The target was a tail assembly chaperone from Chloroflexota, or possibly one domain of it. Its binding site combined strands bearing hydrophobic side chains, largely acidic loops, and a helical stretch carrying both positive and negative charges.

Target sequence: MPKAPIELTLYDDADEPIIKLSRVTVPWGILKKAVRLSKTLTQKPEDISDEQIDELTDLVVMIFGEEKVTRDDLEKRADVNDMINVIQSIVSRGRGLVPNAPPAAGK

Starting nanobody (VHH) sequence: QVQLQESGGGLVQPGGSLRLSCAASGDISSIVRVGWYRQSPGKQRELVATIYGDGSINHVYSVKGRFTISRENAKNAWYLQMNSLKPEDTGVYYCHALFRSDSGSWGQGTQVTVSS

Structure prediction before any mutation:
Amino acid sequence: MPKAPIELTLYDDADEPIIKLSRVTVPWGILKKAVRLSKTLTQKPEDISDEQIDELTDLVVMIFGEEKVTRDDLEKRADVNDMINVIQSIVSRGRGLVPNAPPAAGK
Amino acid sequence: QVQLQESGGGLVQPGGSLRLSCAASGDISSIVRVGWYRQSPGKQRELVATIYGDGSINHVYSVKGRFTISRENAKNAWYLQMNSLKPEDTGVYYCHALFRSDSGSWGQGTQVTVSS
């Protein structure tokens, strides 16, 4: 069966979809950053720093490529829950790569 | 298929101006965004500016106030007006069209050289 892609929709000012970005493969080197961000992004919103939000934004640009999405695109056109879901999708894919590791607690 | 052709590059002195053009042939109805990118020798290609179909525009910080992206609907063309050019602006400039299918098309590039 084909892999489920990692997806992200960009919206216009009227909240209508412009484009749905997708990527089938995710580079191995992204997993560590995605795991760390996934843990911090499930904390209380007031505990999330601007630097962590910027780090998430940069990671998403890296996943899809600058020719498809820019930091400015994400800041203006991406939904908050969708940005979090990108990270969570990567983490879910990576759980099968850690042999005998227990499931992550608290999520 | 959409084909893109850049033009308007050349040699210019510091402080000068150039206008780059990107002309599209074929069916442009599926283009959602056009961007200008540049590549200096030995460096990775970098974003310069974008324009979406709704007219919204962004320029990266290093060119803000000096460069302006625009579109002429009647000619299926996009432009990059470059003012107050600096030697660090030297490079090959490419236009890129992003389609609704999330595929893209690149032009072949036009050389901009800023030197005295």

All structures and changes in binding described here were computational predictions rather than experimental observations. Residues were numbered sequentially along each chain, not by an antibody scheme. Each mutant was built from and compared with the working design, the best nanobody up to that point.

## Mutant 1: positions 32 and 52

Val32Asp/Tyr52Leu was computed to be strongly unfavorable. In the starting nanobody, Val32 in CDR1 and Tyr52 in CDR2 both rested on target Ile18, and the tyrosine also lay against target Asp73 and Arg77, hydrogen bonding to the aspartate. The mutant could not be placed reliably. A charge beside the isoleucine, loss of the aromatic ring, or both may have been responsible.

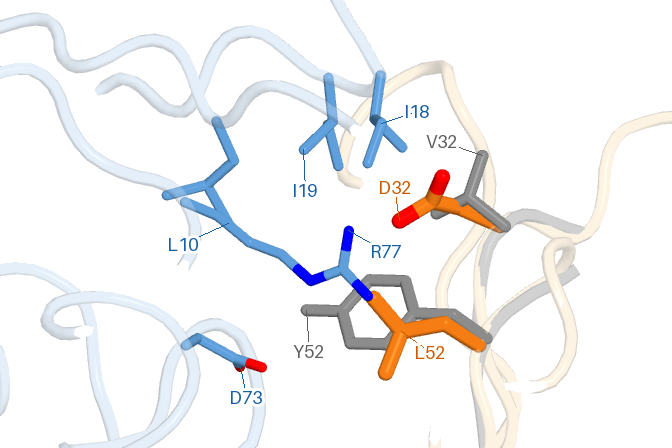
Val32Asp/Tyr52Leu laid onto the earlier pose near target Ile18, Asp73 and Arg77, with old side chains gray, new ones orange and target residues blue. Dashes in these pictures mark polar contacts in a single prediction; only those that persist from model to model count as bonds in the text.

## Mutant 2: positions 52 and 102

Predicted binding was weaker with Tyr52Trp/Asp102Tyr. Trp52 kept the tyrosine's contacts and added target Leu10. In CDR3, Tyr102 packed more widely and bonded to the backbone of target Phe64, but gave up the aspartate's salt bridge to target Lys68 and hydrogen bond to the backbone of target Ser22. Binder Ser56 also lost its bond to target Arg77. These polar losses may have outweighed the extra packing.

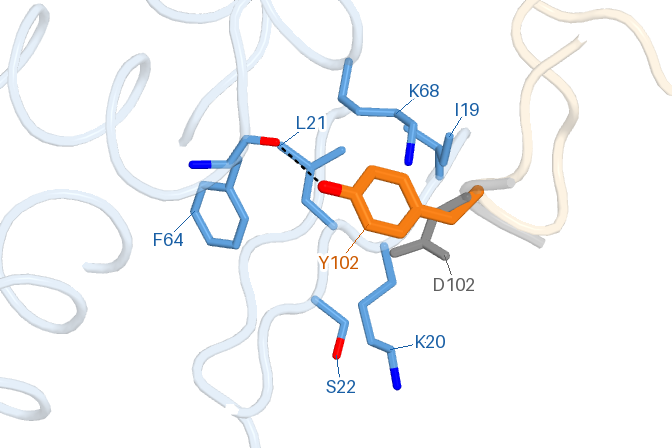
Asp102Tyr with target Leu21, Ser22, Phe64 and Lys68.

## Mutant 3: positions 100 and 102

Arg100Glu/Asp102Ile was predicted to diminish binding greatly. Arg100 had hydrogen bonded to the backbone of target Ile18, while Asp102 had engaged target Ser22 and Lys68. No dependable complex emerged, but glutamate cannot ordinarily donate a hydrogen bond as arginine does, and isoleucine cannot form a salt bridge, so either substitution could have hurt.

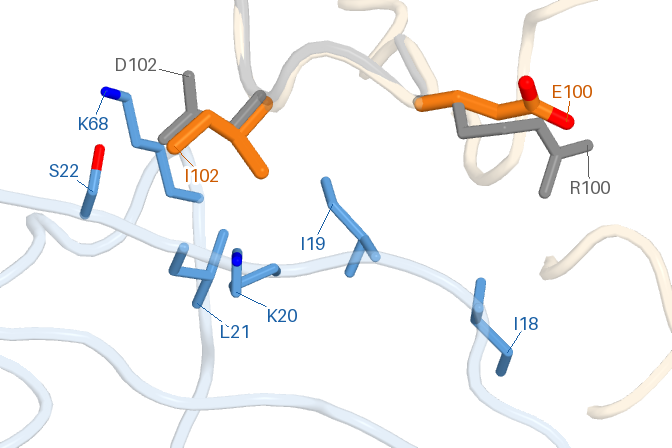
Arg100Glu/Asp102Ile laid onto the earlier pose beside target Ile18, Ser22 and Lys68.

## Mutant 4: positions 56 and 102

With Ser56Arg/Asp102Thr, predicted affinity decreased sharply. Ser56 had hydrogen bonded to target Arg77, and Asp102 had paired with target Lys68. The mutant's position on the target was uncertain. Threonine's lack of charge was a plausible cause, although its effect could not be separated from that of the bulky arginine.

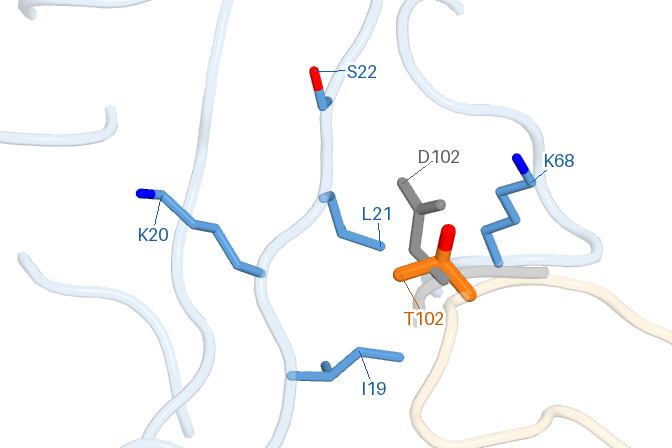
Asp102Thr near target Leu21, Ser22 and Lys68.

## Mutant 5: position 32

Val32Phe was predicted to be very harmful. Valine had sat against target Ile18, and with phenylalanine the nanobody had no trustworthy bound arrangement. Both side chains are hydrophobic, so this single substitution suggested a limit on size or shape at this position.

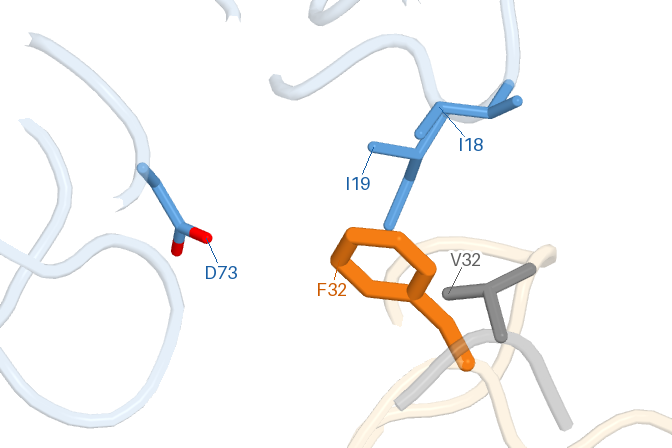
Val32Phe with target Ile18, Ile19 and Asp73.

## Mutant 6: positions 50 and 54

Predicted binding was much weaker for Thr50Leu/Asp54Leu. Thr50 had only grazed target Thr70, whereas Asp54 had formed a salt bridge with target Arg77 while lying near the like charge of target Asp13. Leucine at 54 would remove attraction and repulsion together. The attraction may have mattered more, but the complex was too uncertain to show this, and Leu50 could have contributed.

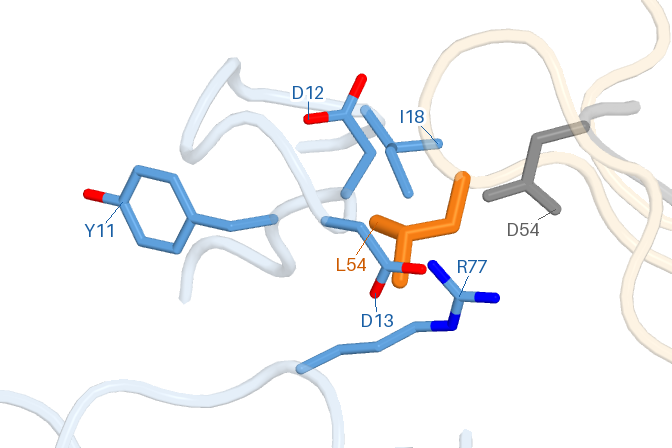
Asp54Leu laid onto the earlier pose near target Asp12, Asp13 and Arg77.

## Mutant 7: positions 56 and 58

Ser56Lys/Asn58His was predicted to boost binding. Lys56 exchanged the serine's hydrogen bond to target Arg77 for packing against that residue and a salt bridge to target Asp13. His58 stayed against target Asp72 and added a hydrogen bond to it, while binder Val32 gained contact with target Ile19. Both new side chains appeared to suit the acidic surface facing CDR2, though neither was tested alone. This mutant became the working design.

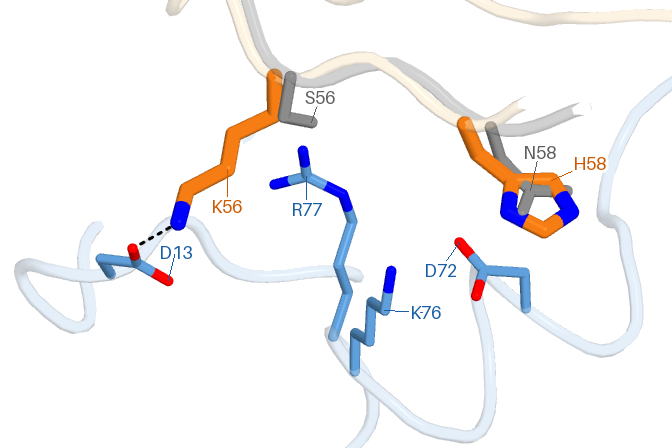
Ser56Lys/Asn58His with target Asp13, Asp72, Lys76 and Arg77.

## Mutant 8: positions 33 and 54

Arg33Gln/Asp54Pro was computed to be highly unfavorable. Arg33 had bonded to the backbone of target Glu67 and Lys68 and paired with target Asp73, while Asp54 had paired with target Arg77. The mutant had no credible placement. Removing the charges behind both salt bridges offered a likely explanation, and proline may also have distorted CDR2.

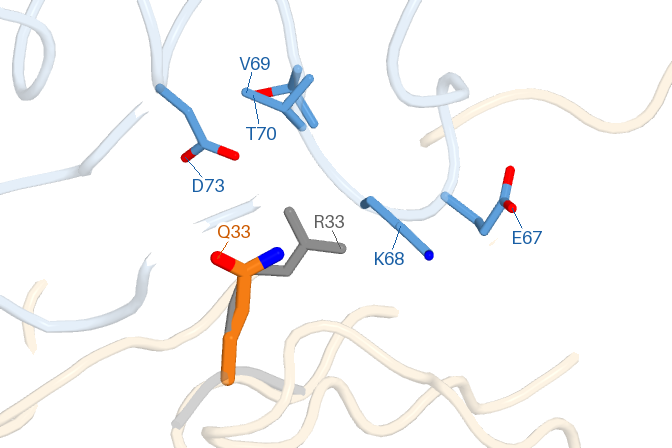
Arg33Gln laid onto the earlier pose beside target Glu67, Lys68 and Asp73.

## Mutant 9: position 104

Gly104Tyr was predicted to be harmless, leaving binding about the same. Glycine had made no consistent contact, whereas the tyrosine lay against target Glu67 and Lys68. The contacts did not explain why this added packing brought no clear gain, and the working design kept Gly104.

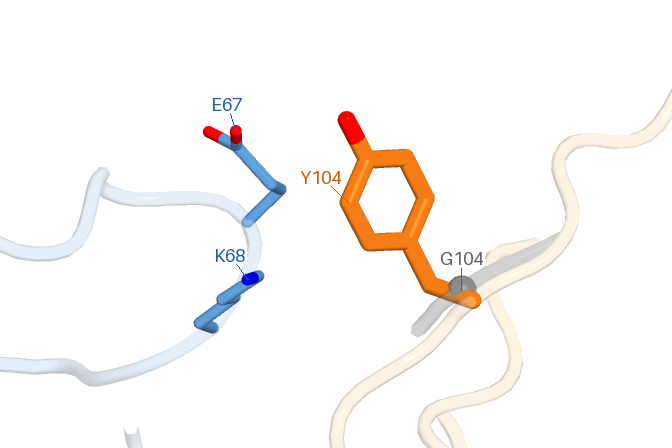
Gly104Tyr with target Glu67 and Lys68.

## Mutant 10: positions 100 and 102

Predicted affinity decreased steeply with Arg100Trp/Asp102Thr. In the working design Arg100 only brushed target Ile18 and Ile19, while Asp102 still bonded to target Ser22 and Lys68. The new contacts could not be established. Sharing Asp102Thr with mutant 4 cast suspicion on that substitution, although it had a partner both times.

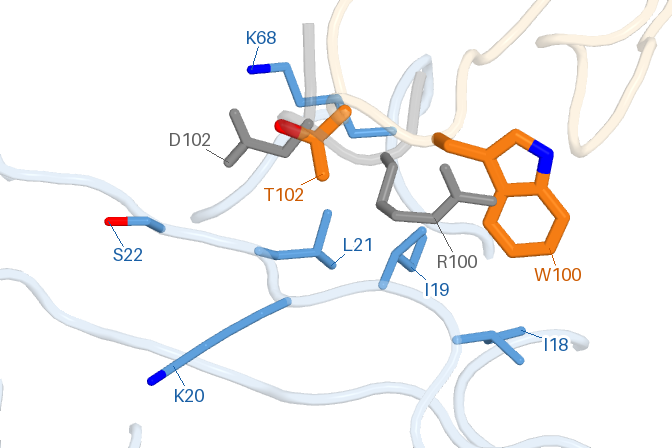
Arg100Trp/Asp102Thr near target Ile18, Ile19, Ser22 and Lys68.

## Mutant 11: positions 52 and 104

Tyr52Phe/Gly104Tyr was computed to be favorable. Phe52 remained against target Asp73 and Arg77 but lost the hydrogen bond to the former and the contact with target Ile18. Tyr104 again covered target Glu67 and Lys68, and binder Tyr37 stopped packing against that glutamate. Since Gly104Tyr alone had changed little, the gain probably came from Phe52 or from the combination, though the contacts gave no clear reason. Both substitutions entered the working design.

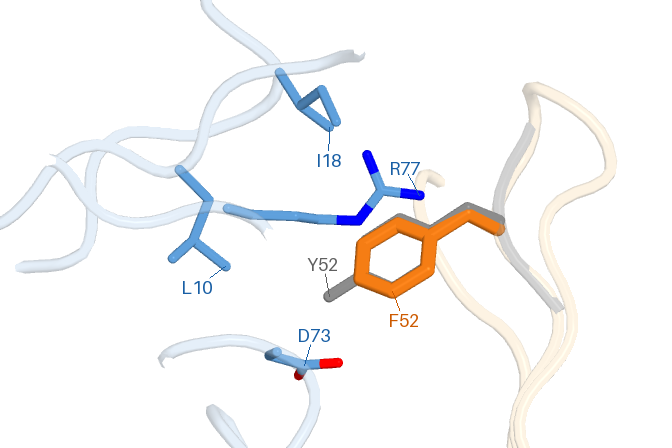
Tyr52Phe with target Leu10, Ile18, Asp73 and Arg77.

## Mutant 12: position 52

Predicted affinity increased with Phe52Trp. Where phenylalanine had met only target Asp73 and Arg77, tryptophan also reached target Leu10, Ile18 and Ile19 and hydrogen bonded to the aspartate. Binder Val32 lost its contact with target Ile19. The broad indole, with its ring NH, seemed well suited to span the hydrophobic strand residues and the charged helix. Trp52 was carried forward, and in hindsight Asp102Tyr looked the likelier liability in mutant 2, albeit in a different background.

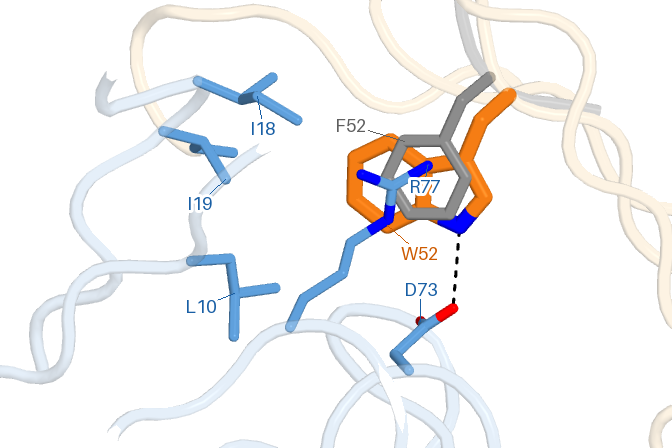
Phe52Trp with target Leu10, Ile18, Ile19, Asp73 and Arg77.

## Mutant 13: positions 98 and 100

Leu98Arg/Arg100Tyr was predicted to diminish binding severely. Arg98 kept the leucine's contacts with target Ile19 and Lys68 and added bonds to the target backbone at Lys20 and Lys68. Tyr100 replaced a glancing contact with packing along target Pro17, Ile18 and Ile19 and a main-chain bond to target Lys20.

Despite these and other gains, binder Arg33 lost its bonds to the backbone of target Glu67 and Lys68, and binder Trp52 no longer reached target Leu10. Arg98 may have competed with Arg33 for the same loop, so that new contacts displaced more valuable ones.

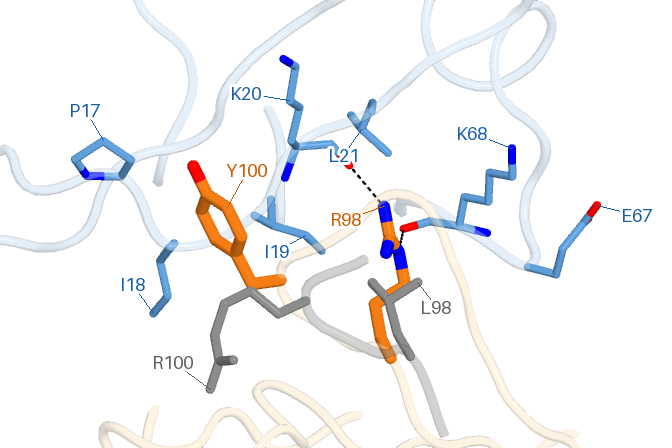
Leu98Arg/Arg100Tyr with target Pro17, Ile18, Ile19, Lys20 and Lys68.

## Mutant 14: position 98

With Leu98Glu, predicted binding was far weaker. Leucine had nestled against target Ile19 and Lys68, and the mutant yielded no convincing complex. Although glutamate could in principle pair with the lysine, this result and the previous one suggested that position 98 preferred a nonpolar side chain to either charge.

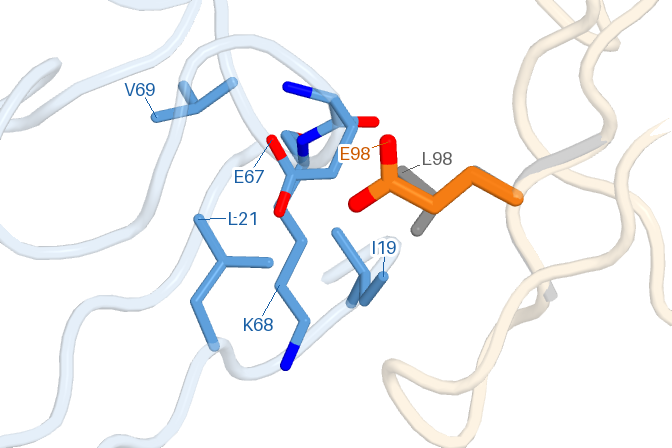
Leu98Glu laid onto the earlier pose near target Ile19, Leu21 and Lys68.

## Mutant 15: positions 56 and 58

Lys56Glu/His58Arg was predicted to be strongly harmful. Glu56 lost the salt bridge to target Asp13 and the packing against target Arg77, merely skimming that arginine and target Lys76. Arg58 kept the histidine's contact with target Asp72 and formed a salt bridge there. The charge reversal at 56 seemed the likelier cause, but it was not isolated.

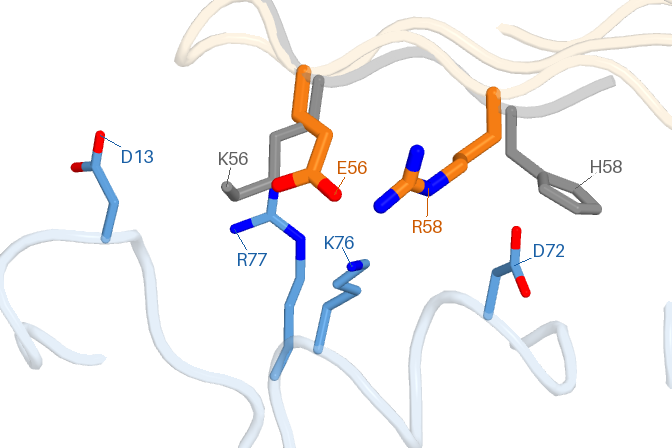
Lys56Glu/His58Arg with target Asp13, Asp72, Lys76 and Arg77.

## Mutant 16: positions 100 and 102

Arg100Leu/Asp102His was computed to be unfavorable. Like the arginine, Leu100 made only marginal contact with target Ile18 and Ile19. His102 lay against target Ile19 and Leu21 and hydrogen bonded to target Lys68, but lacked the salt bridge and the bond to target Ser22. Those losses probably accounted for the decline.

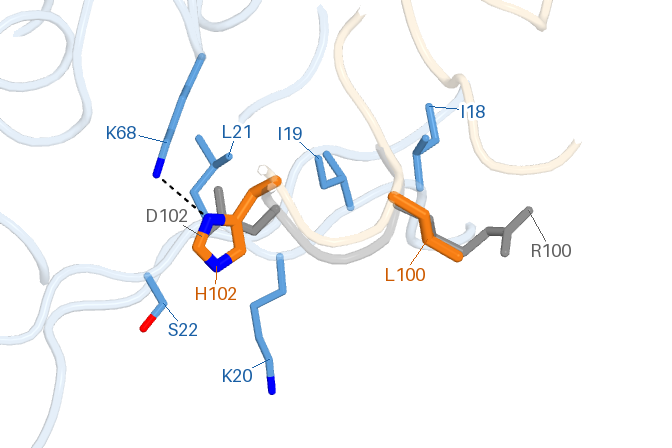
Arg100Leu/Asp102His with target Ile18, Ile19, Leu21, Ser22 and Lys68.

## Mutant 17: positions 54 and 57

For Asp54Leu/Ile57Val, predicted affinity decreased greatly. Leu54 gave up the salt bridge to target Arg77 for a faint contact with target Asp12, and binder Lys56 also came away from that arginine. Residue 57 scarcely reached target Lys76 before or after. Together with mutant 6, this pointed toward a need for Asp54, without a single substitution to confirm it.

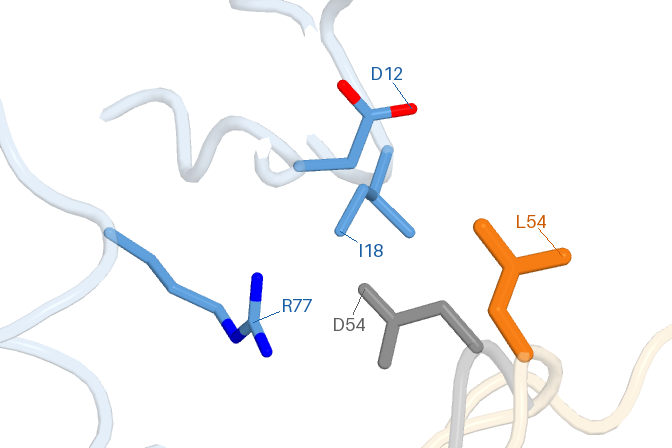
Asp54Leu with target Asp12, Ile18 and Arg77.

## Mutant 18: positions 96 and 102

Predicted binding was much weaker with His96Tyr/Asp102Asn. Tyr96 reproduced the histidine's packing and hydrogen bond at target Glu67. Asn102 stayed against target Leu21 and bonded to the backbone of target Lys20, but lost the links to target Ser22 and Lys68. Because asparagine nearly matches aspartate in shape, the missing charge was a likely cause, though the larger Tyr96 may have contributed.

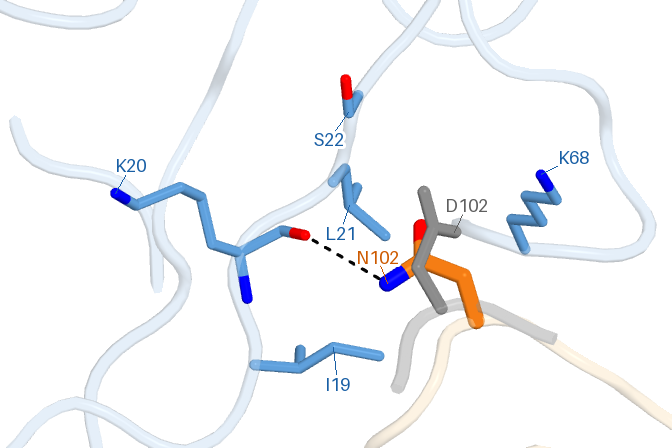
Asp102Asn with target Lys20, Leu21, Ser22 and Lys68.

## The final design

The best design overall was mutant 12, which differed from the start by Tyr52Trp/Ser56Lys/Asn58His/Gly104Tyr. Its predicted binding was far stronger than the starting nanobody's, and its interface was modelled with confidence.

Final sequence: QVQLQESGGGLVQPGGSLRLSCAASGDISSIVRVGWYRQSPGKQRELVATIWGDGKIHHVYSVKGRFTISRENAKNAWYLQMNSLKPEDTGVYYCHALFRSDSYSWGQGTQVTVSS

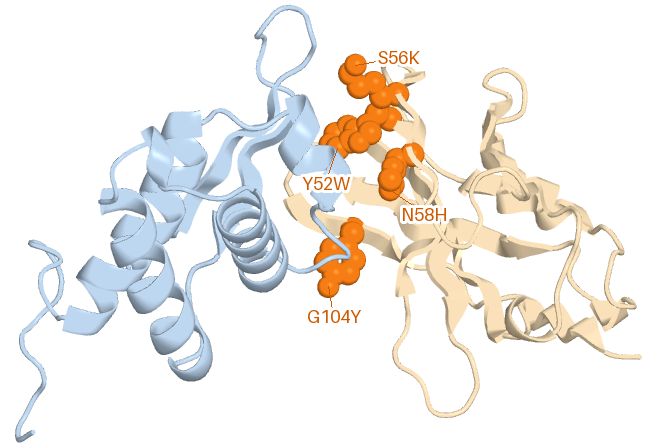
The whole final complex, with the target pale blue, the binder pale orange and the side chains that differ from the start as orange spheres.

## What the target wanted from a binder

In CDR2, the predictions favored a large aromatic residue at 52, best of all tryptophan, spanning target Leu10, Ile18, Ile19, Asp73 and Arg77. Around it they favored complementary polar groups: Asp54 for target Arg77, Lys56 for target Asp13 and, introduced with the lysine, His58 against target Asp72. In CDR1, the preferred design kept a compact hydrophobic Val32 on target Ile18, and Arg33 linking target Asp73 to the backbone of the nearby loop.

In CDR3, the predictions favored nonpolar Leu98 against target Ile19 and Lys68, and acidic Asp102 bridging target Ser22 and Lys68. Every mutant lacking Asp102 had weaker predicted binding, although each carried a second substitution. Tyr104 was tolerated without a clear benefit of its own.

The predictions argued against bulk at 32 and charge at 98 and, less directly, against charge at 32, an acid at 56, or removing the charges at 33, 54 and 102. They also disfavored extra packing when it came at the expense of those charged residues' salt bridges and backbone hydrogen bonds.